The target is a bacterial BrnT family toxin.

Target sequence: MNFEWDSEKDVKNVKIHKLSFSTAKLVFNDPERMERFDRNHSDHEARYQTLGMVDEVLFVVYTERDDITRIISARLADKDERRIYYGNSKGDFAGWTKAD

Starting antibody Fv: VH: QVQLVQSGAEVKKPGSSVKVSCKASGGSFSEHAISWVRQAPGQGLEYLGWILPPFNKTKYNEKFKGRVTITADKSTSTAYMELSSLRSEDTAVYYCARLFTSGGGRGRGKTYWGQGTMVTVSS VL: DVVMTQSPLSLPVTLGQPASISCRSSQSVQNNNGEINLYWFQQRPGQSPRRLIYKGSNRASGVPDRFSGSGSGTDFTLKISRVEAEDVGVYYCMQRFQSPITFGQGTKLEIK

Here is the predicted structure of the unmutated complex.
């Protein structure tokens, strides 16, 4: 599995969210990872939103090109996103599904 | 490349416990969930649970909650499944498996299964 | 638990002929965006299982194109367009839409 990202965006993400992309990539190892197509930001290439656990539930936006995962942004999940991840709404919710 | 090698067959008495090991090689152990699945003779597959070693996070099938414990030792790249209070119905081949792919491949990555460990429970 | 029901349980097939295996779930394993959490595994005699199909219709790496998955909602099918001797084994569907992960009871494919 190969990851890439813009180093300037990574630095900015650390400043704003206290979260590096090298940490955020670990969500992809979470067996309970949820994902959803990002309709609002997929004009030029498909973007996906994912919810995964790395100590805390993270919200990560990414794209894929030729088996490389490009991390676009990462932050802590909000209250509603944590509810989706933990399954409090039972089954699928708002387009979210198990990622793998 | 990636291999999951399990401990050898076991014969156990009812009421005892068994601990099966699953050693990973050829890949990063600490980045992937290890699942446990069993198969009774002549029957289908039954899911037990998983562990994500970096965080010691586990999830168990409720059917086995209280009897199954899944652990990992990162220093030896080994996962363990312990099943307690054994009964004859627990006679099965126990598999460890890497069923969840890492990276954003959306399921494109490979899966890996151990060779299986026969556990026989008899008086 | 989501119950996965396969049919047939035993499937004798002549070499070179097509085979079809059905899997039905007790509730939908597809989300409202059409994403399917349904998987197919093959277990050859004396071997560990291997994944054939993920997310309803996608072939896993190294799986021949004679294998295909289709279906939606609660009804899914694994097809083998031309059965070969190496296809002998037991085939399982699996869902992970809802915890716990559950498997179908298996379909034994044999050459007659």
């Amino acid at each position: 599995m190969n990851f890439e990202w813009d180093s300037e965006k990574d630095v900015k993400n650390v400043k704003i969210h206290k979260l590096s992309f090298s940490t955020a990539k670990l969500v992809f190892n979470d067996p309970e990872r949820m994902e959803r197509f990002d309709r609002n930001h997929s004009d030029h290439e498909a973007r996906y939103q994912t919810l995964g656990m790395v100590d805390e539930v993270l919200f990560v936006v990414y794209t894929e090109r030729d088996d490389i995962t490009r991390i676009i942004s990462a932050r802590l999940a909000d209250k509603d996103e944590r509810r989706i991840y933990y399954g409090n709404s039972k089954g699928d919710f708002a387009g979210w599904t198990k990622a793998d | 490349q990636v291999q999951l090698v399990q401990s050898g067959a076991e014969v156990k008495k009812p009421g005892s416990s068994v601990k099966v090991s699953c050693k990973a090689s050829g890949g990063s152990f600490s980045e992937h969930a290890i699942s446990w699945v069993r198969q009774a003779p002549g029957q289908g597959l039954e899911y037990l649970g998983w562990i994500l070693p970096p965080f010691n996070k586990t999830k168990y099938n409720e059917k086995f909650k209280g009897r199954v414990t899944i652990t990992a030792d990162k220093s030896t790249s080994t996962a363990y499944m312990e099943l307690s209070s054994l009964r004859s119905e627990d006679t099965a081949v126990y598999y460890c498996a890497r069923l969840f792919t890492s990276g954003g491949g959306r399921g494109r990555g490979k899966t890996y299964w151990g060779q299986g460990t026969m556990v026989t429970v008899s008086s | 638990d989501v119950v996965m029901t396969q049919s047939p349980l035993s499937l004798p097939v002549t070499l070179g002929q097509p085979a079809s295996i059905s899997c039905r779930s007790s509730q939908s394993v597809q989300n409202n965006n059409g994403e399917i959490n349904l998987y197919w595994f093959q277990q050859r005699p004396g071997q560990s299982p291997r994944r054939l199909i993920y997310k309803g219709s996608n072939r896993a790496s190294g799986v021949p194109d004679r294998f295909s998955g289709s279906g939606s909602g609660t009804d899914f099918t694994l097809k083998i367009s031309r059965v070969e001797a190496e296809d002998v084994g037991v085939y399982y569907c699996m869902q992970r839409f809802q915890s716990p992960i559950t498997f179908g009871q298996g379909t034994k494919l044999e050459i007659k």

All structures and all effects of sequence changes described here are computed predictions, not measurements.

The first mutant swaps H:Gly104 to Asn, H:Arg106 to Phe, H:Gly107 to Ser and L:Asn33 to Asp. (H: and L: mark the binder's heavy and light chains, each numbered sequentially; unprefixed residues are the target's.) The starting design has no reliable placement on the target, so its contacts are unknown. Predicted affinity is lower, and the start remains the current lead.

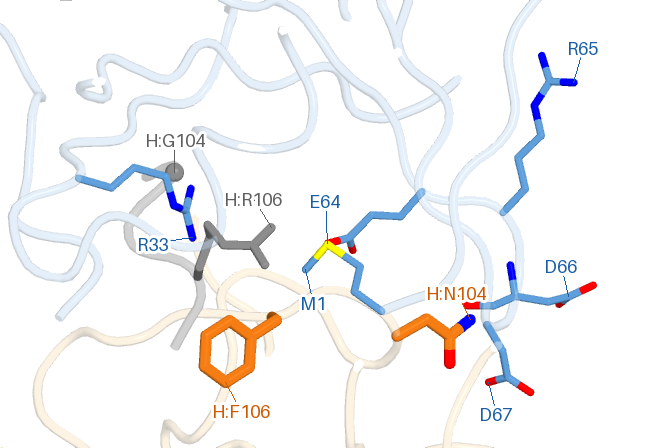
H:Gly104 to Asn and H:Arg106 to Phe near target Arg33 and Glu64, with the old binder laid onto the new pose (old side chains gray, new ones orange, target residues blue). Dashes in these pictures mark polar contacts in a single prediction; only those that persist from model to model count as bonds in the text.

Next, H:Arg106 to Ser is paired with L:Asn31 to Ser, shortening side chains in CDR-H3 and CDR-L1. The pair is predicted to be damaging. With neither design reliably placed, no contact can explain why.

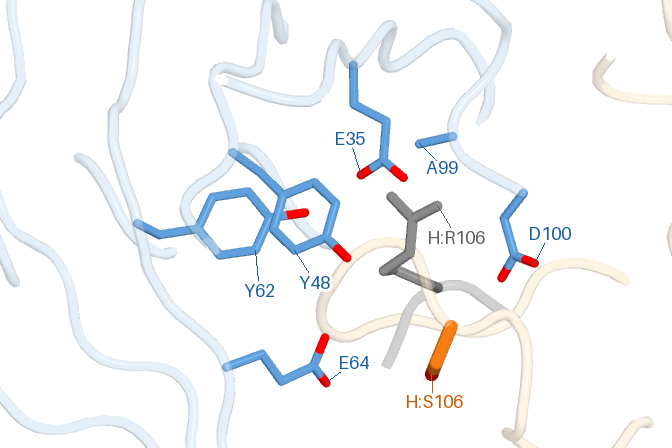
H:Arg106 to Ser, with target Glu35, Tyr48, Tyr62 and Glu64.

H:Arg106 to Asp reverses a charge, while L:Glu35 to Leu removes one. This mutant is a poorer predicted binder than the start, and its position on the target is also uncertain.

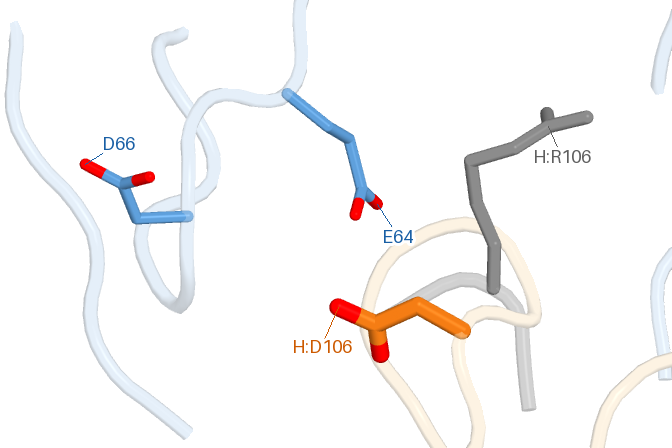
H:Arg106 to Asp near target Glu64 and Asp66, with the old binder laid onto the new pose.

Another mutant combines H:Glu31 to Lys, H:Gly105 to Asn, H:Arg106 to Leu and L:Phe97 to Trp, across three loops. Together they are predicted to destabilize the complex, again without a structure firm enough to interpret.

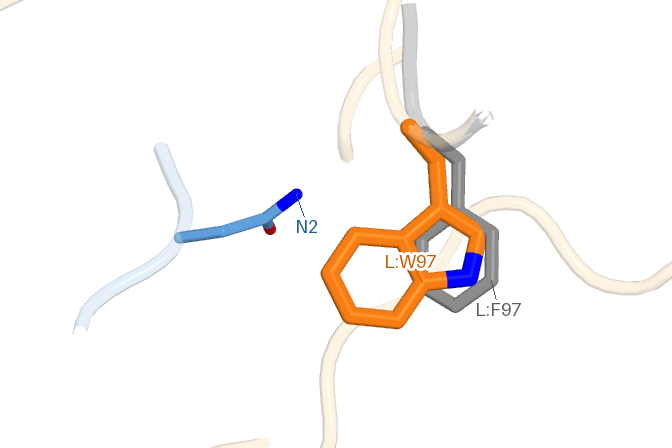
L:Phe97 to Trp near target Asn2, with the old binder laid onto the new pose.

Within CDR-H3, H:Arg106 to Ser removes one positive charge and H:Arg108 to Lys preserves another. Predicted affinity is lower, and the binding mode stays unresolved.

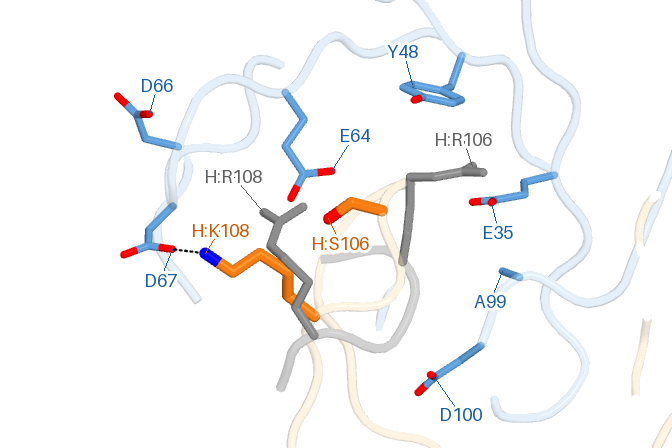
H:Arg106 to Ser and H:Arg108 to Lys, with target Glu35, Glu64 and Asp67.

H:Leu52 to Tyr, H:Thr101 to Arg and L:Asn31 to Tyr add bulk, alongside H:Arg106 to Ser. The set is predicted to be damaging and yields no trustworthy contacts. Every mutant so far replaces H:Arg106, which suggests that this arginine is useful, although none changes it alone.

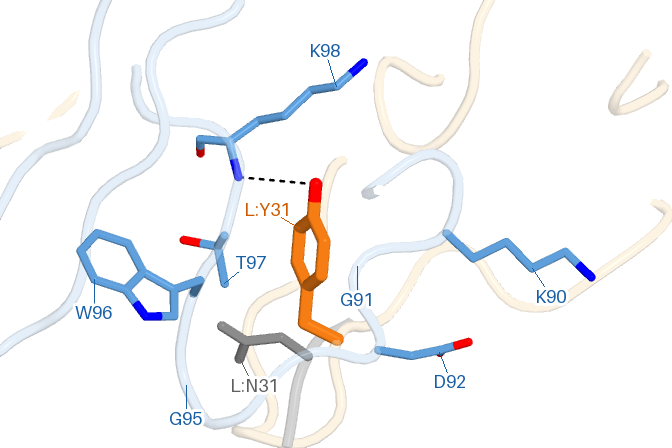
L:Asn31 to Tyr, with target Gly95, Trp96 and Thr97.

Still working from the start, the next mutant carries H:Glu31 to Asp, H:Pro54 to Leu, H:Lys57 to Ser and L:Asn32 to Asp. It is a far better predicted binder and becomes the current lead, now with a well-defined pose. The backbone of H:Asp31 hydrogen-bonds to target Asn29, and H:Leu54 rests against the same residue. L:Asp32 bonds to the backbone of Ala94 and Gly95 despite the nearby negative charge of Asp92, while H:Ser57 makes no lasting contact. Securing two separate patches may settle the pose, but no single swap can take the credit.

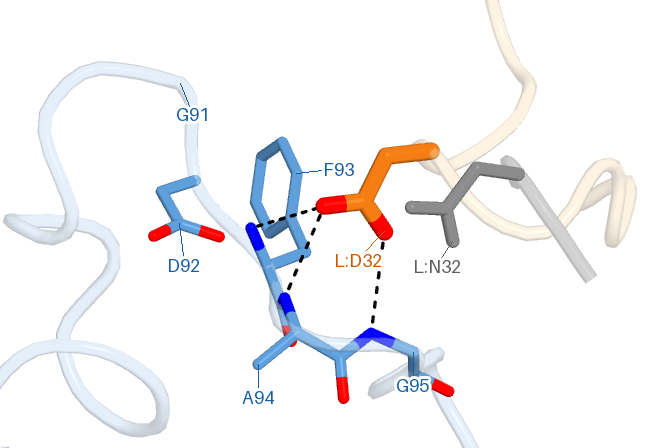
L:Asn32 to Asp, with target Asp92, Ala94 and Gly95.

H:Gly105 to Leu replaces a CDR-H3 glycine whose backbone hydrogen-bonds to target Glu64. The swap is predicted to be advantageous and is carried forward. The leucine itself finds no steady partner. Elsewhere, H:Phe100 moves from Pro31 to Asp100, L:Tyr39 gains a hydrogen bond to Asp100, and L:Asn37 loses one to the Lys98 backbone. The benefit is probably indirect, perhaps because replacing a flexible glycine restricts the loop's shape.

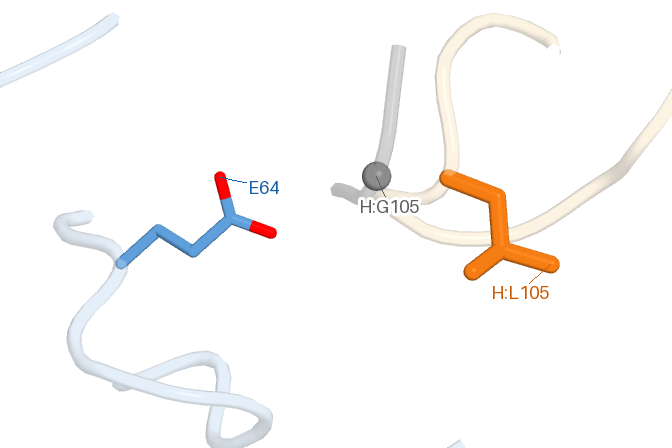
H:Gly105 to Leu, with target Glu64.

The following mutant makes four swaps: H:Phe55 to Val, H:Arg108 to Leu, L:Asn31 to Gln and L:Gln98 to Tyr. In the current lead, H:Phe55 lies against target Leu26 and Val54, H:Arg108 forms a salt bridge with Glu64, L:Asn31 bonds to the Trp96 backbone, and L:Gln98 has no regular partner. Predicted affinity is much lower. H:Val55 keeps only Val54, H:Leu108 grazes Asp100, L:Gln31 leans on Thr97, and L:Tyr98 meets Phe93. The new packing apparently fails to make up for the lost polar contacts, though the swaps cannot be judged separately.

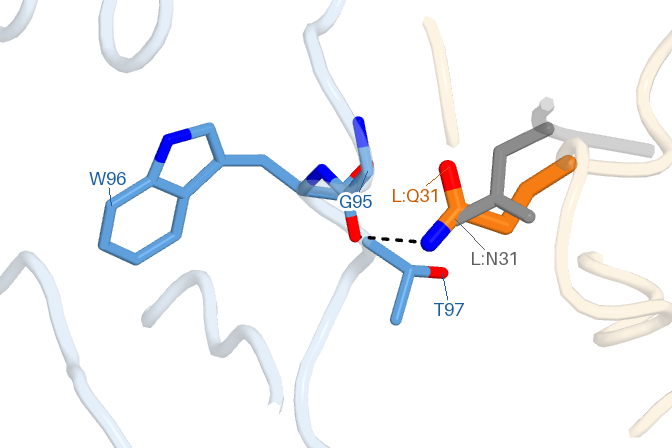
L:Asn31 to Gln, with target Gly95, Trp96 and Thr97.

L:Gln98 to Asn shortens a CDR-L3 side chain that has no consistent contact with the target. It is predicted to be tolerated, with essentially no change, and the current lead stays. The asparagine is equally unengaged, which probably explains the neutral result, although L:Tyr39 adds a bond to the Asp100 backbone.

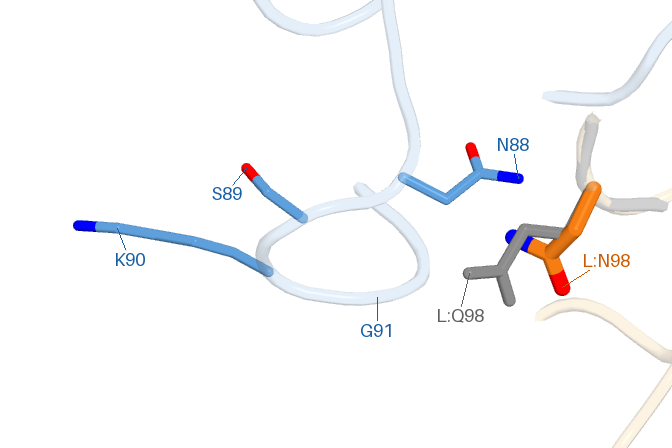
L:Gln98 to Asn, with target Asn88 through Gly91.

H:Arg108 to Ser changes only the arginine that pairs with target Glu64. This is predicted to destabilize the complex severely. Serine makes no stable contact, and the packing of H:Leu54 on Asn29 and H:Phe100 on Asp100 also disappears. A short, neutral side chain presumably lacks both the reach and the charge that this acidic patch favors.

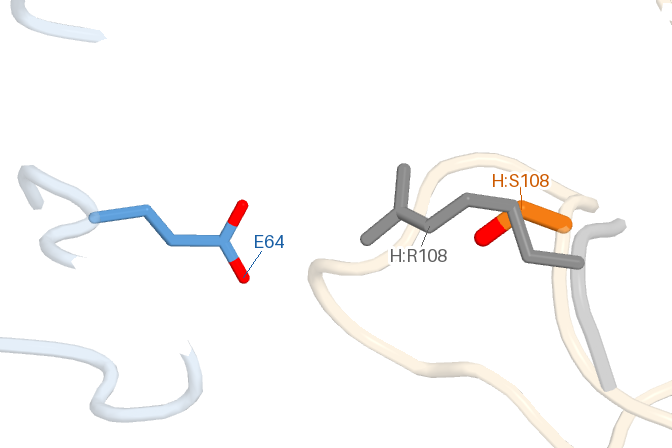
H:Arg108 to Ser, with target Glu64.

H:Phe100 to Gly and L:Asn33 to Ser trim residues that sit against target Asp100 and Gly95, respectively. The result is a far poorer predicted binder. Neither new residue holds a contact, and the pose shifts. H:Thr101 loses its hydrogen bonds to Asp100 and H:Gly103 its bond to Arg33, while new contacts, including a salt bridge from H:Arg108 to Asp67, do not compensate. The phenyl ring may brace CDR-H3, but the light-chain swap could also contribute.

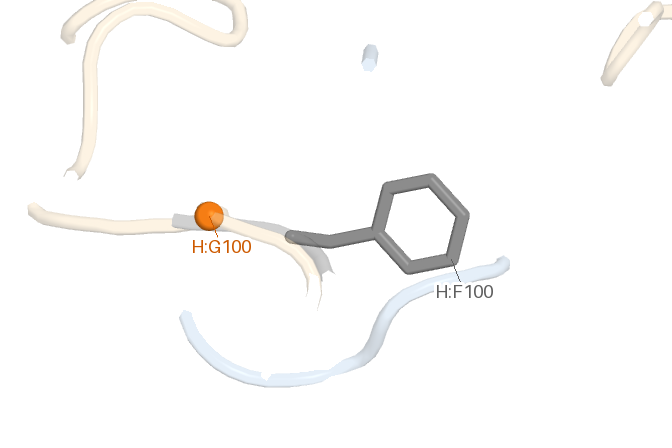
H:Phe100 to Gly, with the old binder laid onto the new pose and no target residue close enough to draw.

Next come H:Phe100 to Lys, H:Gly103 to Ser, H:Gly107 to Arg and L:Asp32 to Gln. Beforehand, H:Phe100 and the H:Gly107 backbone engage target Asp100, the H:Gly103 backbone bonds to Phe28 and Arg33, and L:Asp32 only brushes Ala94 and Gly95. The combination is predicted to be highly damaging, and the binder can no longer be placed reliably. Side chains may fit poorly where glycines bring the loop close to the target, but there are no contacts to confirm this.

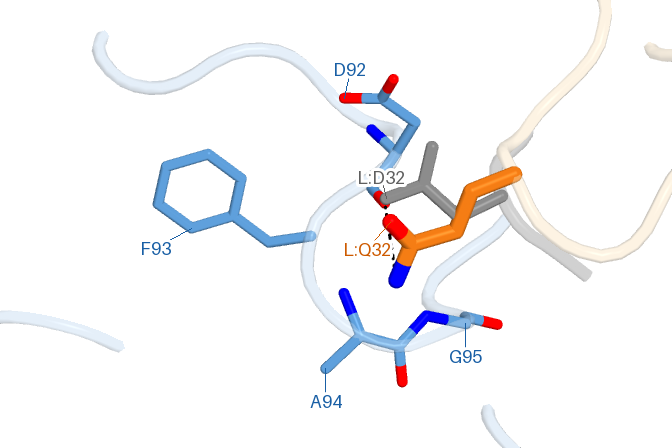
L:Asp32 to Gln, with target Asp92 through Gly95.

H:Arg108 to His puts an imidazole ring in place of the side chain that salt-bridges target Glu64. Predicted affinity is far lower. Histidine finds no steady partner, and H:Arg106 loses both its salt bridge to Glu35 and its hydrogen bond to Tyr62. Histidine is shorter and mostly uncharged, so this agrees with the serine and leucine mutants: the position seems to need a long, positive side chain.

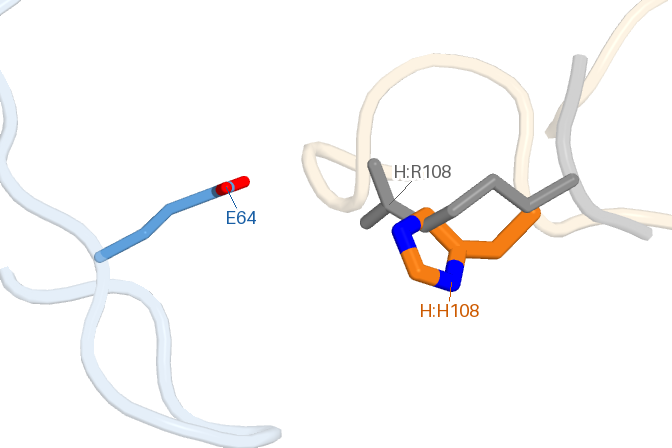
H:Arg108 to His, with target Glu64.

H:Phe55 to Met is combined with H:Gly104 to Arg. The phenylalanine contacts target Leu26 and Val54, while the glycine skims Met1, Phe28, Arg33 and Glu64. These swaps are predicted to stabilize the complex, and both enter the current lead. H:Met55 retains Val54. H:Arg104 lies along Met1, Phe28, Glu64 and Thr69, forms a salt bridge with Glu64, and hydrogen-bonds to Thr69 and the backbone of Asp66 and Ile68. Arginine plausibly suits this site because its long stem can pack while its charged tip donates hydrogen bonds, although neither swap is tested alone.

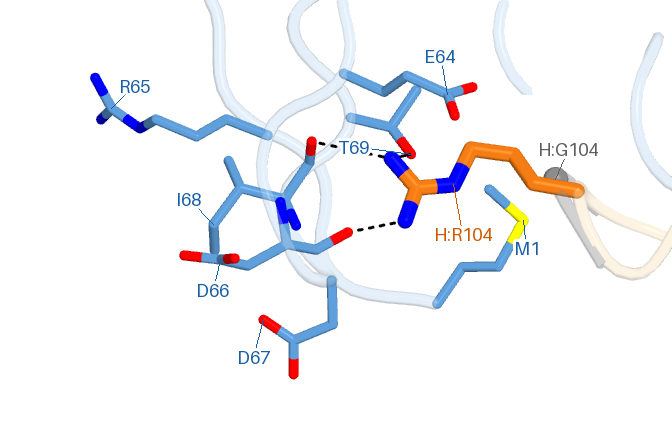
H:Gly104 to Arg, with target Met1, Glu64, Asp66, Ile68 and Thr69.

Another mutant brings H:Leu54 to Val, H:Met55 to Ile, H:Gly107 to Arg and L:Asn31 to Ser. The old residues touch, in order, target Asn29, Val54, Asp100 (lightly) and the backbone of Gly95 and Trp96. It is a much poorer predicted binder. H:Val54 loses Asn29, and H:Ile55 and L:Ser31 make only glancing contacts. H:Arg107 gains salt bridges to Glu64 and Asp67, but H:Arg104 loses its bonds to Asp66, Ile68 and Thr69. The two arginines may compete for one acidic patch while the other swaps loosen the fit.

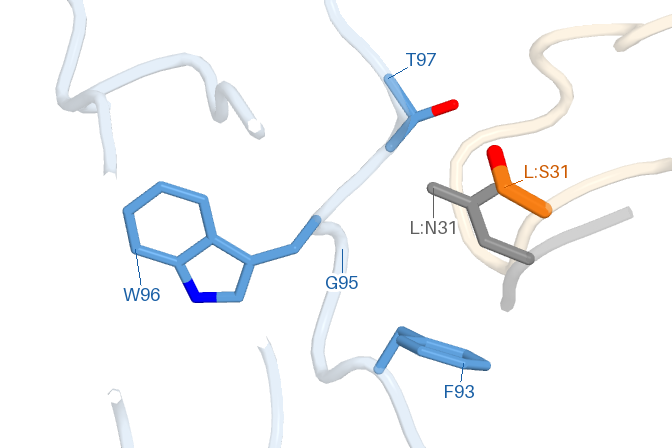
L:Asn31 to Ser, with target Gly95, Trp96 and Thr97.

H:Ala33 to Tyr enlarges a CDR-H1 residue that nestles against target Pro31. The swap is predicted to be severely damaging, and no dependable pose remains. Most likely, a space that accommodates a methyl group cannot take an aromatic ring.

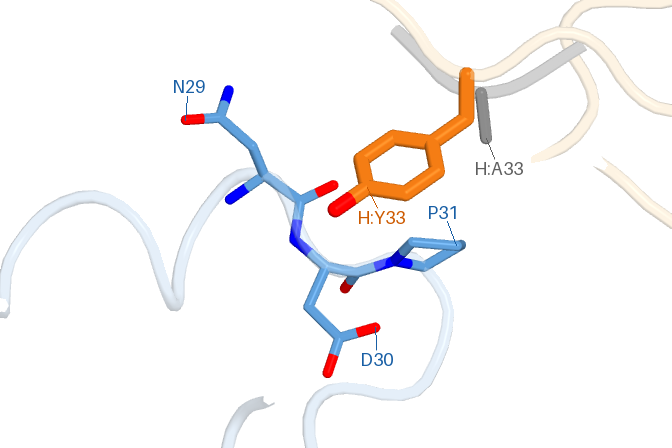
H:Ala33 to Tyr near target Asn29, Asp30 and Pro31, with the mutant laid onto the earlier design's pose.

H:Leu52 to Arg and H:Arg104 to Pro replace a leucine resting on target Asn29 and the arginine anchored around Glu64. Predicted affinity is lower. H:Arg52 bonds to the backbone of Leu26, Asn29 and Met53, but H:Asp31 and H:Leu54 lose their hold on Asn29. H:Pro104 packs against Phe28, Tyr62, Glu64 and Thr69 without any salt bridge or hydrogen bond. The losses at the two sites probably outweigh the new contacts.

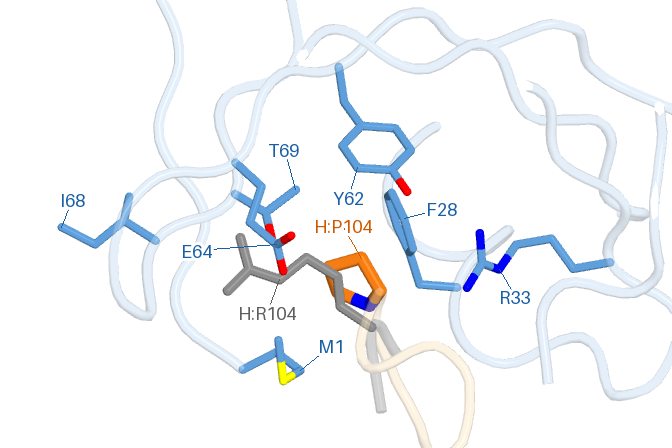
H:Arg104 to Pro, with target Phe28, Tyr62, Glu64 and Thr69.

The best design overall, a far better predicted binder than the start, carries H:Glu31 to Asp, H:Pro54 to Leu, H:Phe55 to Met, H:Lys57 to Ser, H:Gly104 to Arg, H:Gly105 to Leu and L:Asn32 to Asp.

Its sequence: VH: QVQLVQSGAEVKKPGSSVKVSCKASGGSFSDHAISWVRQAPGQGLEYLGWILPLMNSTKYNEKFKGRVTITADKSTSTAYMELSSLRSEDTAVYYCARLFTSGRLRGRGKTYWGQGTMVTVSS VL: DVVMTQSPLSLPVTLGQPASISCRSSQSVQNDNGEINLYWFQQRPGQSPRRLIYKGSNRASGVPDRFSGSGSGTDFTLKISRVEAEDVGVYYCMQRFQSPITFGQGTKLEIK

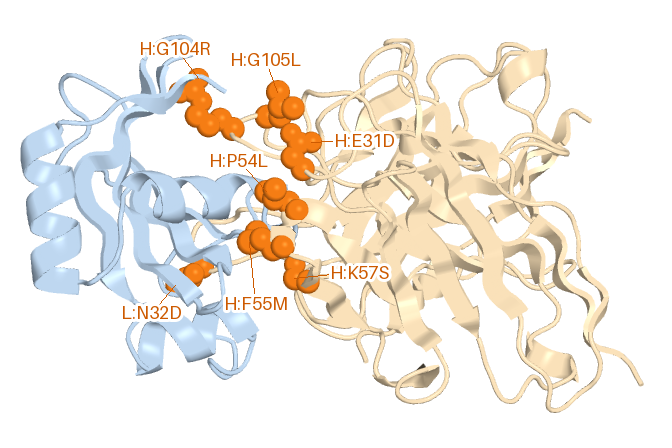
The whole final complex, with the target pale blue, the binder pale orange and side chains that differ from the start as orange spheres.

Against this target, the predictions favor well-placed arginines in CDR-H3 facing the acidic surface around Glu35 and Glu64. H:Arg104 and H:Arg106 supply both salt bridges and packing there. H:Arg108 is also worth keeping: its Glu64 bridge is not seen in the final design, but replacing it in the preceding lead sharply lowers predicted affinity. In the same loop, the favored residues are H:Phe100 and H:Thr101 against Asp100, glycine at H:103 for backbone bonding, and leucine over glycine at H:105.

Around target Asn29, Pro31 and Val54, the predictions favor a small residue at H:33 and hydrophobic side chains with enough reach at H:52, H:54 and H:55. Nearby Glu32 is held by H:Trp50, H:Lys59 and L:Arg96, which no mutant tests. The target's tail, from Ala94 to Asp100, is met by the hydrogen-bonding residues L:Asn31, L:Asp32, L:Asn37 and L:Tyr39.

The predictions disfavor bulk at H:33 and short or neutral side chains at H:108. Less certainly, because the evidence comes from combined swaps, they also disfavor removing H:Phe100, H:Arg104 or H:Arg106, replacing L:Asn31, and crowding another arginine in at H:107.